# What Does This Acylphosphatase Ask of an Antibody?

The target is an acylphosphatase from an Armatimonadota bacterium.

Target sequence: MSSIIYRATIVVIGRVQGVGFRYWTVAEVHALRLPVTGTVRNQADGSVEVVAESADRSAIEQLLARLATGPGLARVDAVHPIYESSVERRYTDFKVSF

Starting antibody Fv, heavy chain (H:) then light chain (L:), numbered sequentially along each chain: VH: EVQLQQSGPELVKPGASVKISCKASGYDFIYYRVNWMKQSPEKSLEWIGEINPLIGATTDNQKFKAKATLTVDKSSSTAYMQLKSLTSEDSAVYYCARIRPGYWGQGTSVTVSS VL: DIVLTQSPASLAVSLGQRATISCRASESVLFNDQNFLQWYQQKPGQPPKVLIYAGKKRVSGVPARFSGSGSGTDFSLNIHPVEEDDIAMYFCQQRLSDPYTFGGGTKLEIK

Computed backbone of the complex, before any changes:
């Protein structure tokens, strides 16, 4: 029986570009040793998109709480996750994408 | 439908405290900051502060730091602002708001009179 | 604090004409090619409503006769053609730097 894989697509809204958000996100995932794979990228509308996949939904929730704070120069107005369950894993690592 | 429903008007004496509630519905409350604004009788608007319901962190306008305390109750999707040591200068309409996308509560009138 | 100066304080415009409201910031509100400037409409007896954000982006459902322009320190809200329903107070707000300050407001009337 395979583990259920959860995916969250998280849109981070606020003063979140040009503040080191993307690389900070990757650093947080690695420093906290979260069992999360996915990507982080800037979007044209000024938001940051984070896609996070894990068999451990609580790991995604921990990442979400960190994203709601952001790095020191950021001002996060909202984090808006859309969750999916029973997905085929798409990512093998967690990194910035462009 | 997104709705921010504020508690009713308050008529209080100087030195009292009031606690204004702001109940959210129609969206996932914990994912959006809640802002508070004061509108004086002369219609000028001031930002009081904001609270992030997911993590409980606040950012306060220093002018109001001693006056206002912001809290949330995640289980009831309700934000609160407590105003203390009220004076006549605190008589105003107070709004809670979600900024992005923007939606404001209906306002709470606070009247401080002797 | 970033001070926002609106002008005029009061404006009377004939139906169908153009109303122009200015908002000047004491410091630039542009960061990473985004302007952190919003415009609000407050009709009598109602809470403020966001019309424009990021200086010029119209909120969904706001009529096209409302437009925002400018960047950095100088911003304008244009209403053309002015309709009876536009009688309101109008405010700008910056959200780049706390405290998130408002302009003093502009009262629009129909003459």
């Amino acid at each position: 029986m395979s583990s259920i894989i959860y995916r969250a697509t998280i849109v981070v809204i606020g003063r979140v570009q040009g503040v080191g958000f993307r690389y900070w996100t990757v650093a947080e995932v690695h420093a906290l040793r979260l069992p999360v794979t996915g990507t982080v990228r800037n979007q044209a509308d000024g938001s940051v998109e984070v896609v996070a996949e894990s068999a451990d939904r609580s790991a995604i929730e921990q990442l979400l709480a960190r994203l709601a704070t952001g790095p020191g120069l950021a001002r996060v107005d909202a984090v808006h996750p859309i969750y999916e369950s029973s997905v085929e894993r798409r990512y093998t690592d967690f990194k910035v994408s462009f | 439908e997104v709705q921010l429903q504020q508690s009713g008007p308050e008529l209080v004496k100087p030195g009292a405290s009031v606690k204004i509630s702001c109940k959210a519905s129609g969206y996932d409350f914990i994912y959006y900051r809640v802002n508070w604004m004061k509108q004086s009788p002369e219609k000028s608007l001031e930002w009081i502060g904001e609270i992030n319901p997911l993590i409980g962190a606040t950012t306060d306008n220093q002018k109001f730091k001693a006056k206002a305390t912001l809290t949330v109750d995640k289980s009831s999707s309700t934000a609160y602002m407590q105003l203390k040591s009220l004076t006549s200068e605190d008589s105003a309409v107070y709004y809670c708001a979600r900024i992005r996308p923007g939606y404001w509560g209906q306002g709470t009138s606070v009247t401080v009179s002797s | 604090d970033i001070v926002l100066t609106q002008s005029p304080a009061s404006l009377a415009v004939s139906l169908g004409q153009r109303a122009t409201i200015s908002c000047r910031a004491s410091e630039s509100v542009l960061f990473n090619d985004q302007n952190f400037l919003q415009w609000y409409q407050q009709k009598p007896g109602q809470p403020p409503k966001v019309l424009i954000y990021a200086g010029k982006k119209r909120v969904s459902g706001v009529p096209a006769r409302f437009s925002g322009s400018g960047s950095g320190t100088d911003f304008s809200l244009n209403i053309h053609p002015v309709e009876e329903d536009d009688i309101a107070m109008y405010f700008c707000q910056q959200r780049l730097s706390d405290p998130y300050t408002f302009g003093g407001g502009t009262k629009l009337e129909i003459k």

Every structure and binding effect described here is a computed estimate, not a measurement, and would need experiments to confirm it.

## 1. What is the expected binding outcome of L:R95->S + L:Y100->L relative to the parent sequence?

Likely comparable to the parent, which stays as it is. Both positions are in CDR-L3. L:R95 forms a salt bridge with the target's D77, and serine gives that up, only grazing the target's R75. L:Y100 hydrogen-bonds to R75, while leucine packs against it instead. L:N32 also picks up a hydrogen bond to the target's Q17. One possible reason for the even result is that H:R100 still offers D77 a positive partner.

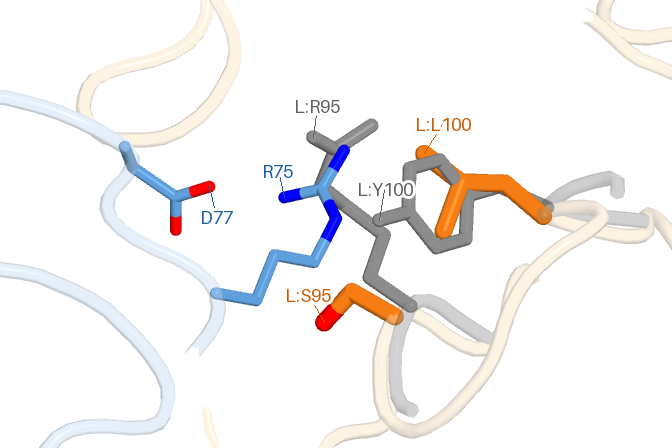
Close-up of L:R95->S and L:Y100->L near target residues R75 and D77, with the old side chains gray, the new ones orange and the target's residues blue. Dashes in these pictures mark polar contacts in a single prediction; some don't hold up in repeat predictions, and the text doesn't count them.

## 2. Would ordering H:Y31->L + H:N52->F give me a better binder than the parent sequence?

Yes, a better binder is predicted, and this variant becomes the new parent. In CDR-H1, H:Y31 packs on the target's L64, V79 and P81. Leucine keeps V79 and P81, along with the backbone pairing to V79, but loses L64. In CDR-H2, H:N52 hydrogen-bonds to the backbone of A68, whereas phenylalanine packs on A68, V76 and A78. A large nonpolar ring probably suits this mostly nonpolar patch between a helix and a strand, though the two changes are not separated here.

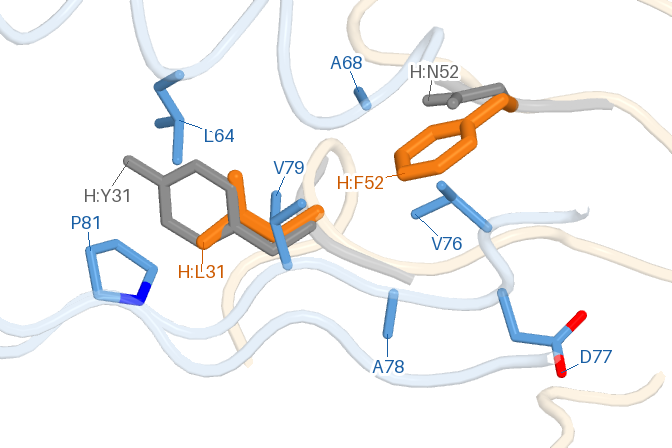
Close-up of H:Y31->L and H:N52->F with target residues L64, A68, V76, D77, A78, V79 and P81.

## 3. How is the favourability of binding affected by H:L31->Q + H:R100->K?

It is predicted to go down, and by a large margin, so the parent is kept. H:Q31 holds on to the backbone pairing with the target's V79 and still packs on V79 and P81, adding H80. In CDR-H3, H:R100 packs on I13, but lysine hardly reaches it. Elsewhere, H:I55 loses T69 and H:T59 loses a hydrogen bond to R75. Placing a polar glutamine against nonpolar V79 and P81 may be part of the cost, but the contacts do not account for so steep a fall, and either change could be responsible.

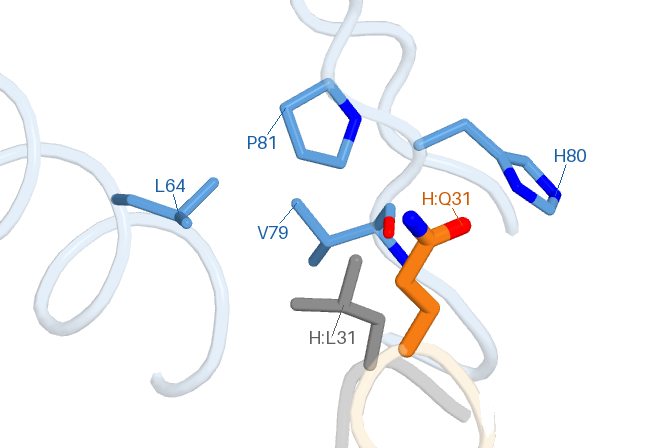
Close-up of H:L31->Q with target residues L64, V79, H80 and P81.

## 4. Is H:I55->N a neutral change as far as binding goes?

No, it is predicted to be detrimental, and the parent carries on unchanged. H:I55, in CDR-H2, packs on A65, A68 and T69 along one of the target's helices. Asparagine makes only slight contact with A68 and T69. The surroundings shift as well: L:D98 loses its salt bridge with R75, and L:R95 now sits near that same positive charge. Since this is a single change, the loss belongs to it, and the likely reason is that a polar side chain replaces a nonpolar one on a helix face lined with alanines.

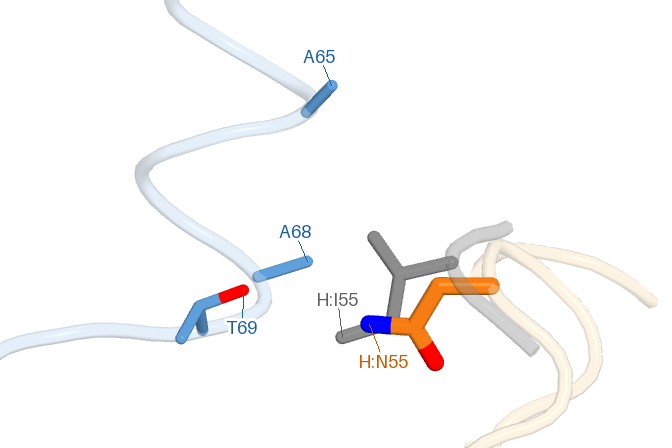
Close-up of H:I55->N with target residues A65, A68 and T69.

## 5. H:L31->M + L:F31->V: better binder, worse binder, or equivalent?

A worse binder, by prediction; the parent holds its place. H:M31 reproduces everything H:L31 does, from the backbone pairing with V79 to the packing on V79 and P81. The light chain differs more. L:F31, in CDR-L1, covers the target's R15, G18 and V19, and valine keeps no steady contact with any of them. The neighbouring L:N32 also stops packing on Q17. Suspicion therefore falls on valine being too small to reach this loop, although the pair was only tried together.

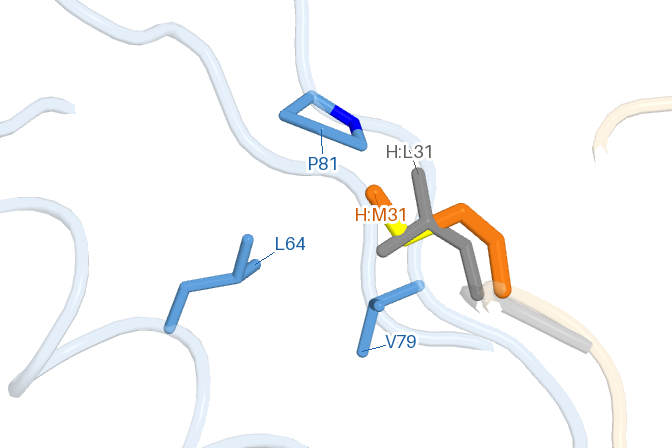
Close-up of H:L31->M with target residues L64, V79 and P81.

## 6. What is the expected binding outcome of H:P101->L + L:F36->W relative to the parent sequence?

Likely comparable, so nothing is carried forward. H:P101, in CDR-H3, has no steady contact with the target, and neither does the leucine. L:F36, in CDR-L1, packs on R15; the larger tryptophan covers R15 and reaches G14 too. L:L96 gains packing on R15, while H:T59 loses its hydrogen bond to R75. One broad aromatic ring probably does much the same job here as another.

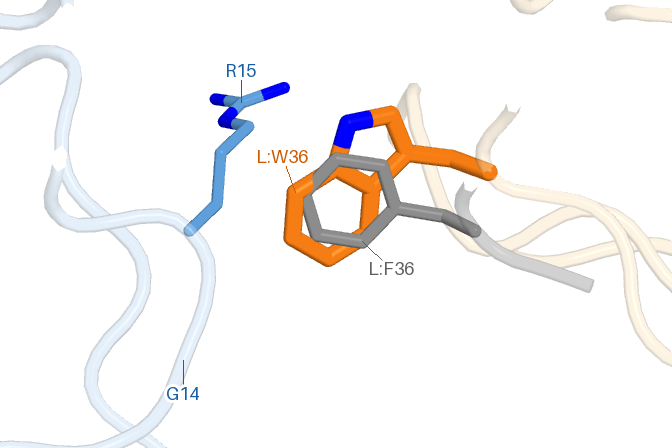
Close-up of L:F36->W with target residues G14 and R15.

## 7. Would ordering H:R33->K give me a better binder than the parent sequence?

Yes, a better binder is expected, and lysine enters the parent. H:R33 sits in CDR-H1 over the target's edge strand. It hydrogen-bonds to the backbone of V76, pairs backbone to backbone with D77 and packs on D77, but its positive charge lies close to that of R75. Lysine keeps all the useful contacts, adds packing on V76 and is no longer crowded against R75. Relief from that like-charge clash is the probable reason, and it seems to outweigh the hydrogen bond H:T59 loses to R75.

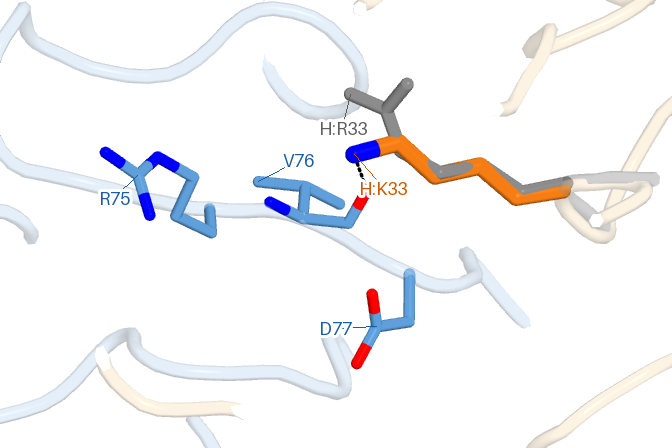
Close-up of H:R33->K with target residues R75, V76 and D77.

## 8. How is the favourability of binding affected by H:L54->A?

It is predicted to go down, and the parent remains. H:L54, in CDR-H2, packs on the target's L64. Alanine is too short to keep that contact and only brushes A68. Other contacts slip too: H:I55 comes off A65, H:K33 loses V76 and drifts toward R75, and H:R100 loses its salt bridge with D77. The plainest inference is that L64 needs a nonpolar side chain of some size opposite it.

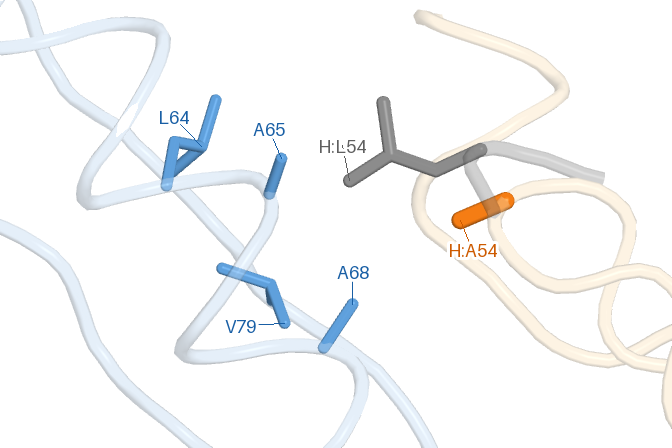
Close-up of H:L54->A with target residues L64, A65, A68 and V79.

## 9. Is L:F31->R + L:Y100->N a neutral change as far as binding goes?

No, it is predicted to be strongly detrimental, and the variant is set aside. L:F31 packs on R15, G18 and V19, but arginine holds only R15. In CDR-L3, L:Y100 hydrogen-bonds to R75, and asparagine makes no steady contact at all. Bringing a positive side chain up to the target's own R15 is a plausible part of the harm, but the lost tyrosine may matter as well, and the two cannot be told apart.

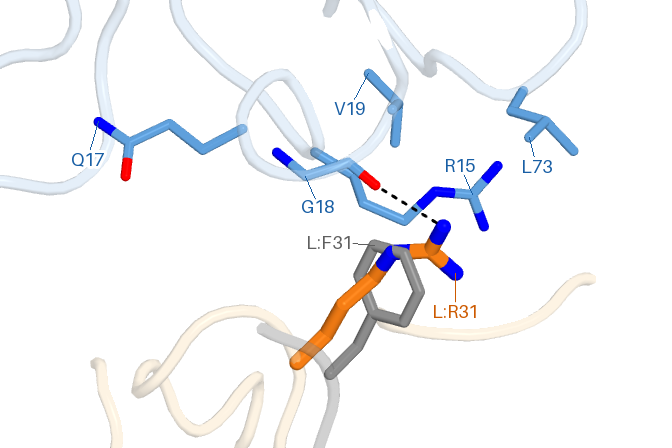
Close-up of L:F31->R with target residues R15, Q17, G18, V19 and L73.

## 10. H:E50->K + L:N32->S: better binder, worse binder, or equivalent?

A worse binder, the model suggests, and the parent is retained. H:E50, in CDR-H2, lies near D77, a like charge. Lysine does not cure this, because it sits near the positive R75 instead. In CDR-L1, L:N32 packs on Q17 and G18, while the smaller serine keeps only Q17. L:Q34 gains packing on G46. Trading one like-charge neighbour for another probably brings no benefit, but how the loss divides between the two changes is unknown.

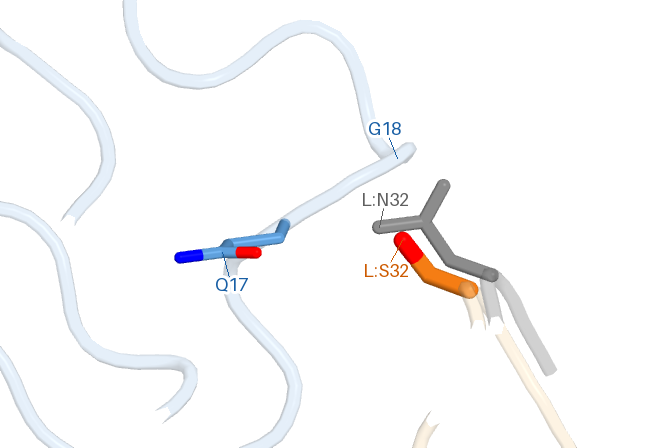
Close-up of L:N32->S with target residues Q17 and G18.

## 11. What is the expected binding outcome of H:Y32->V + H:R100->A relative to the parent sequence?

Likely improved, and both changes join the parent. H:Y32, in CDR-H1, packs on A78 and hydrogen-bonds to H80; valine keeps only the packing. In CDR-H3, H:R100 packs on I13 and D77 and forms a salt bridge with D77, whereas alanine scarcely meets I13 and H80. The one gain is H:I99 packing on D77. Counting contacts would not foretell this result. Smaller nonpolar side chains may simply be easier to bury than polar or charged ones, but that is a guess, and the credit stays shared.

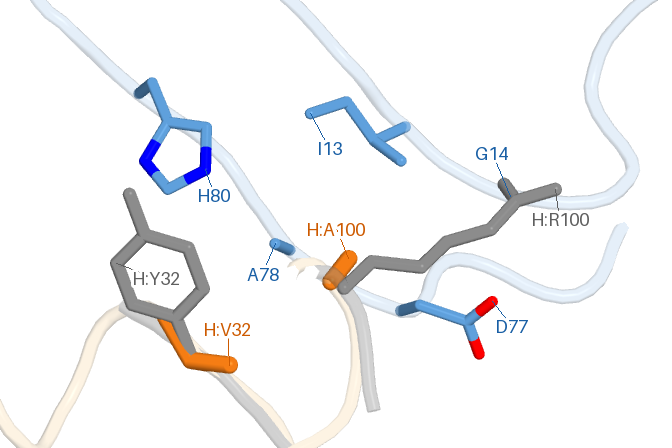
Close-up of H:Y32->V and H:R100->A with target residues I13, G14, D77, A78 and H80.

## 12. Would ordering L:F31->H + L:F36->W give me a better binder than the parent sequence?

No, an equivalent binder is predicted, so the parent is unchanged. L:H31 packs on R15 and G18 but lets go of V19. L:W36 covers G14 as well as R15. On the heavy chain, H:K33 loses its salt bridge with D77. Both new side chains are still aromatic rings, which probably explains why the light chain's hold on R15 survives.

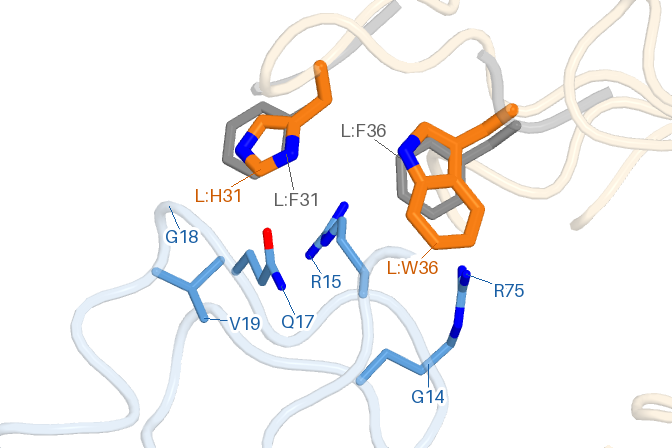
Close-up of L:F31->H and L:F36->W with target residues G14, R15, Q17, G18, V19 and R75.

## 13. How is the favourability of binding affected by H:F52->D?

It is predicted to go down sharply, and the parent stands. H:F52 packs on A68, V76, D77 and A78. With aspartate, the antibody is modelled in a different pose, where H:D52 forms a salt bridge with the target's R66. The new charge pair does not make up for what is lost. As a single change, this points to H:52 itself: a negative charge is likely a poor fit for a nonpolar patch that also has D77 beside it.

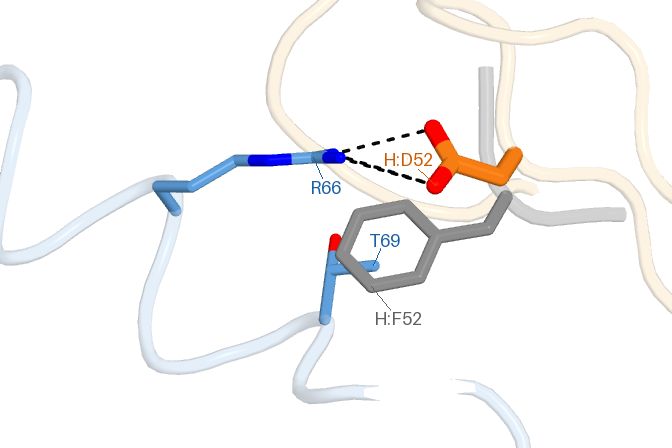
Close-up of H:F52->D, with the old binder laid onto the new pose and target residues R66 and T69 drawn.

## 14. Is H:K33->R + H:L54->P a neutral change as far as binding goes?

No, it is predicted to be highly detrimental, and the parent is kept. H:K33 hydrogen-bonds to the backbone of V76, packs on V76 and D77, pairs with D77 through the backbone and forms a salt bridge with it. H:L54 packs on L64. For the variant, the model settles on no trustworthy placement, so there are no new contacts to compare. The arginine would restore a positive charge like that of R75, and proline is a shorter, more rigid stand-in for leucine, but which one does the damage cannot be said.

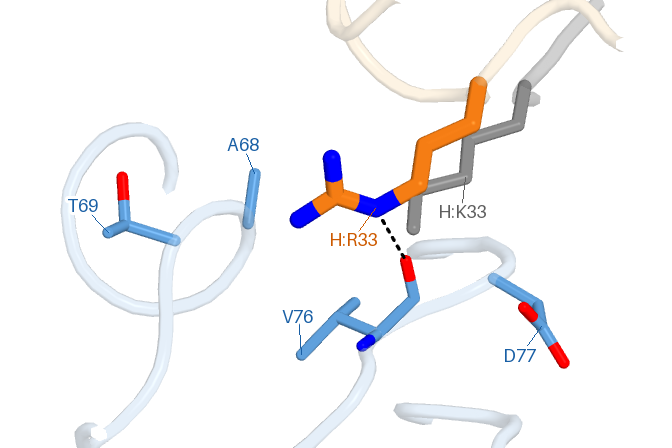
Close-up of H:K33->R with target residues A68, T69, V76 and D77.

## 15. L:F31->H + L:R95->S: better binder, worse binder, or equivalent?

A worse binder is expected, and the parent does not change. L:H31 still packs on R15 and hydrogen-bonds to the backbone of Q17, but leaves G18 and V19. L:R95 gives up its salt bridge with D77, since serine only skims R75. H:K33 loses its salt bridge with D77 as well, and H:I99 its packing there. H:E50 gains a salt bridge with R75, and L:Y100 packs on R75. The likely trouble is that D77 is left without a positive partner.

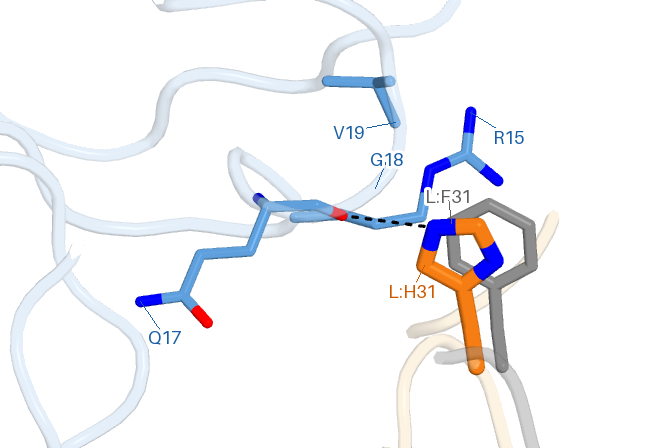
Close-up of L:F31->H with target residues R15, Q17, G18 and V19.

## 16. What is the expected binding outcome of H:I99->T + L:D98->L relative to the parent sequence?

Likely comparable, so the parent goes on as before. In CDR-H3, H:T99 packs on D77 just as isoleucine does. In CDR-L3, L:D98 forms a salt bridge with R75, and leucine packs on R75 instead. L:L96 adds a hydrogen bond from its backbone to R75, while H:K33 loses its salt bridge with D77. Leucine may be able to lie against the nonpolar part of the arginine side chain, which would soften the loss of the charge pair.

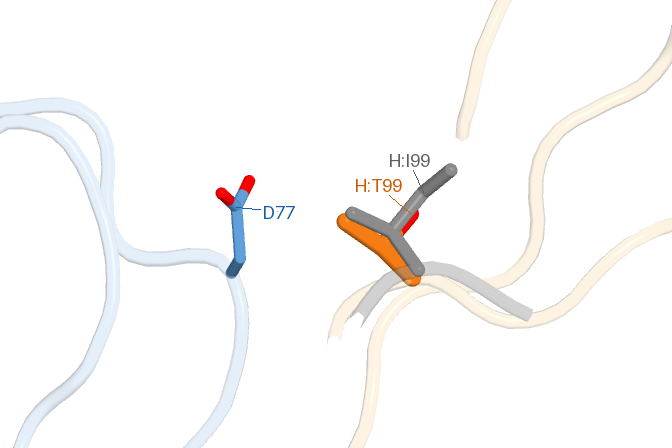
Close-up of H:I99->T with target residue D77.

## 17. Would ordering L:F31->H give me a better binder than the parent sequence?

No, an equivalent binder is predicted, and phenylalanine stays. L:F31 packs on R15, G18 and V19. Histidine keeps R15 and hydrogen-bonds to the backbone of Q17, and L:N32 gains a hydrogen bond to Q17. New polar contacts probably offset the lost packing. Because histidine alone is tolerated, the drop seen when it came with L:R95->S points to the missing arginine, at least in that combination.

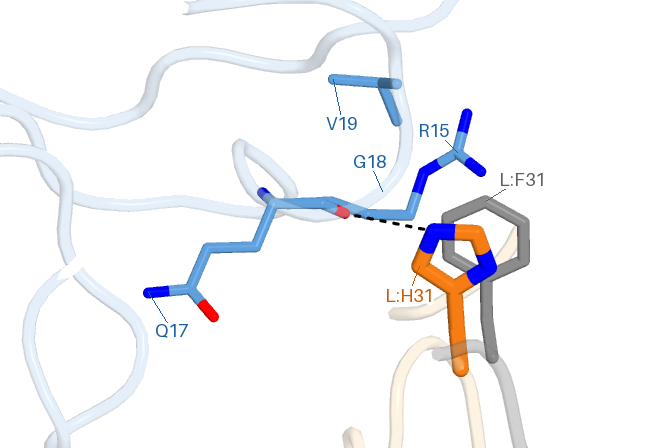
Close-up of L:F31->H with target residues R15, Q17, G18 and V19.

## What does this target want from a binder?

The best design carries H:Y31->L, H:Y32->V, H:R33->K, H:N52->F and H:R100->A, and is predicted to bind far better than the starting antibody: VH: EVQLQQSGPELVKPGASVKISCKASGYDFILVKVNWMKQSPEKSLEWIGEIFPLIGATTDNQKFKAKATLTVDKSSSTAYMQLKSLTSEDSAVYYCARIAPGYWGQGTSVTVSS VL: DIVLTQSPASLAVSLGQRATISCRASESVLFNDQNFLQWYQQKPGQPPKVLIYAGKKRVSGVPARFSGSGSGTDFSLNIHPVEEDDIAMYFCQQRLSDPYTFGGGTKLEIK

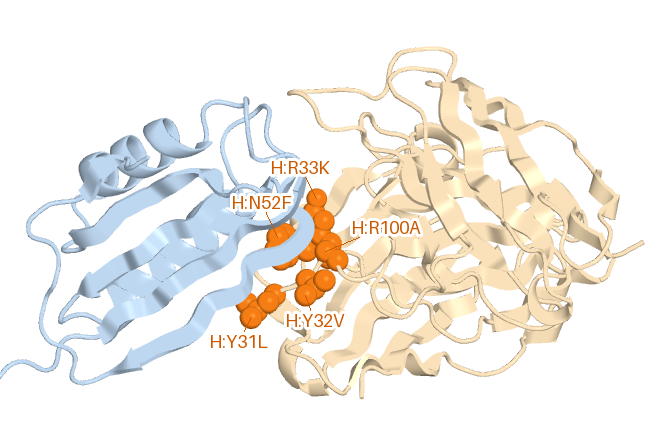
The whole final complex, with the target pale blue, the binder pale orange and the side chains that differ from the start shown as orange spheres.

The predictions favor a nonpolar heavy-chain surface against the target's helix and neighbouring strand. H:54 and H:55 want leucine and isoleucine, since alanine at the first and asparagine at the second each cost binding alone. H:52 wants phenylalanine, and aspartate there is especially harmful. Leucine at H:31 fits the same pattern, though it was only ever tested alongside other changes. So were valine at H:32 and alanine at H:100, which improved the design as a pair.

Charge needs care around R75 and D77. Lysine at H:33 is favored over arginine, a result seen in isolation. Arginine at L:95 seems worth keeping as a partner for D77, particularly now that H:R100 is gone, although serine was tolerated earlier. Lysine at H:50 came with a loss, but not alone.

On the light chain, the target's R15 and the loop after it favor an aromatic ring. Phenylalanine or histidine serves at L:31, and phenylalanine or tryptophan appears to serve at L:36. Valine or arginine at L:31 is best avoided, with the reservation that each was tried only in a pair.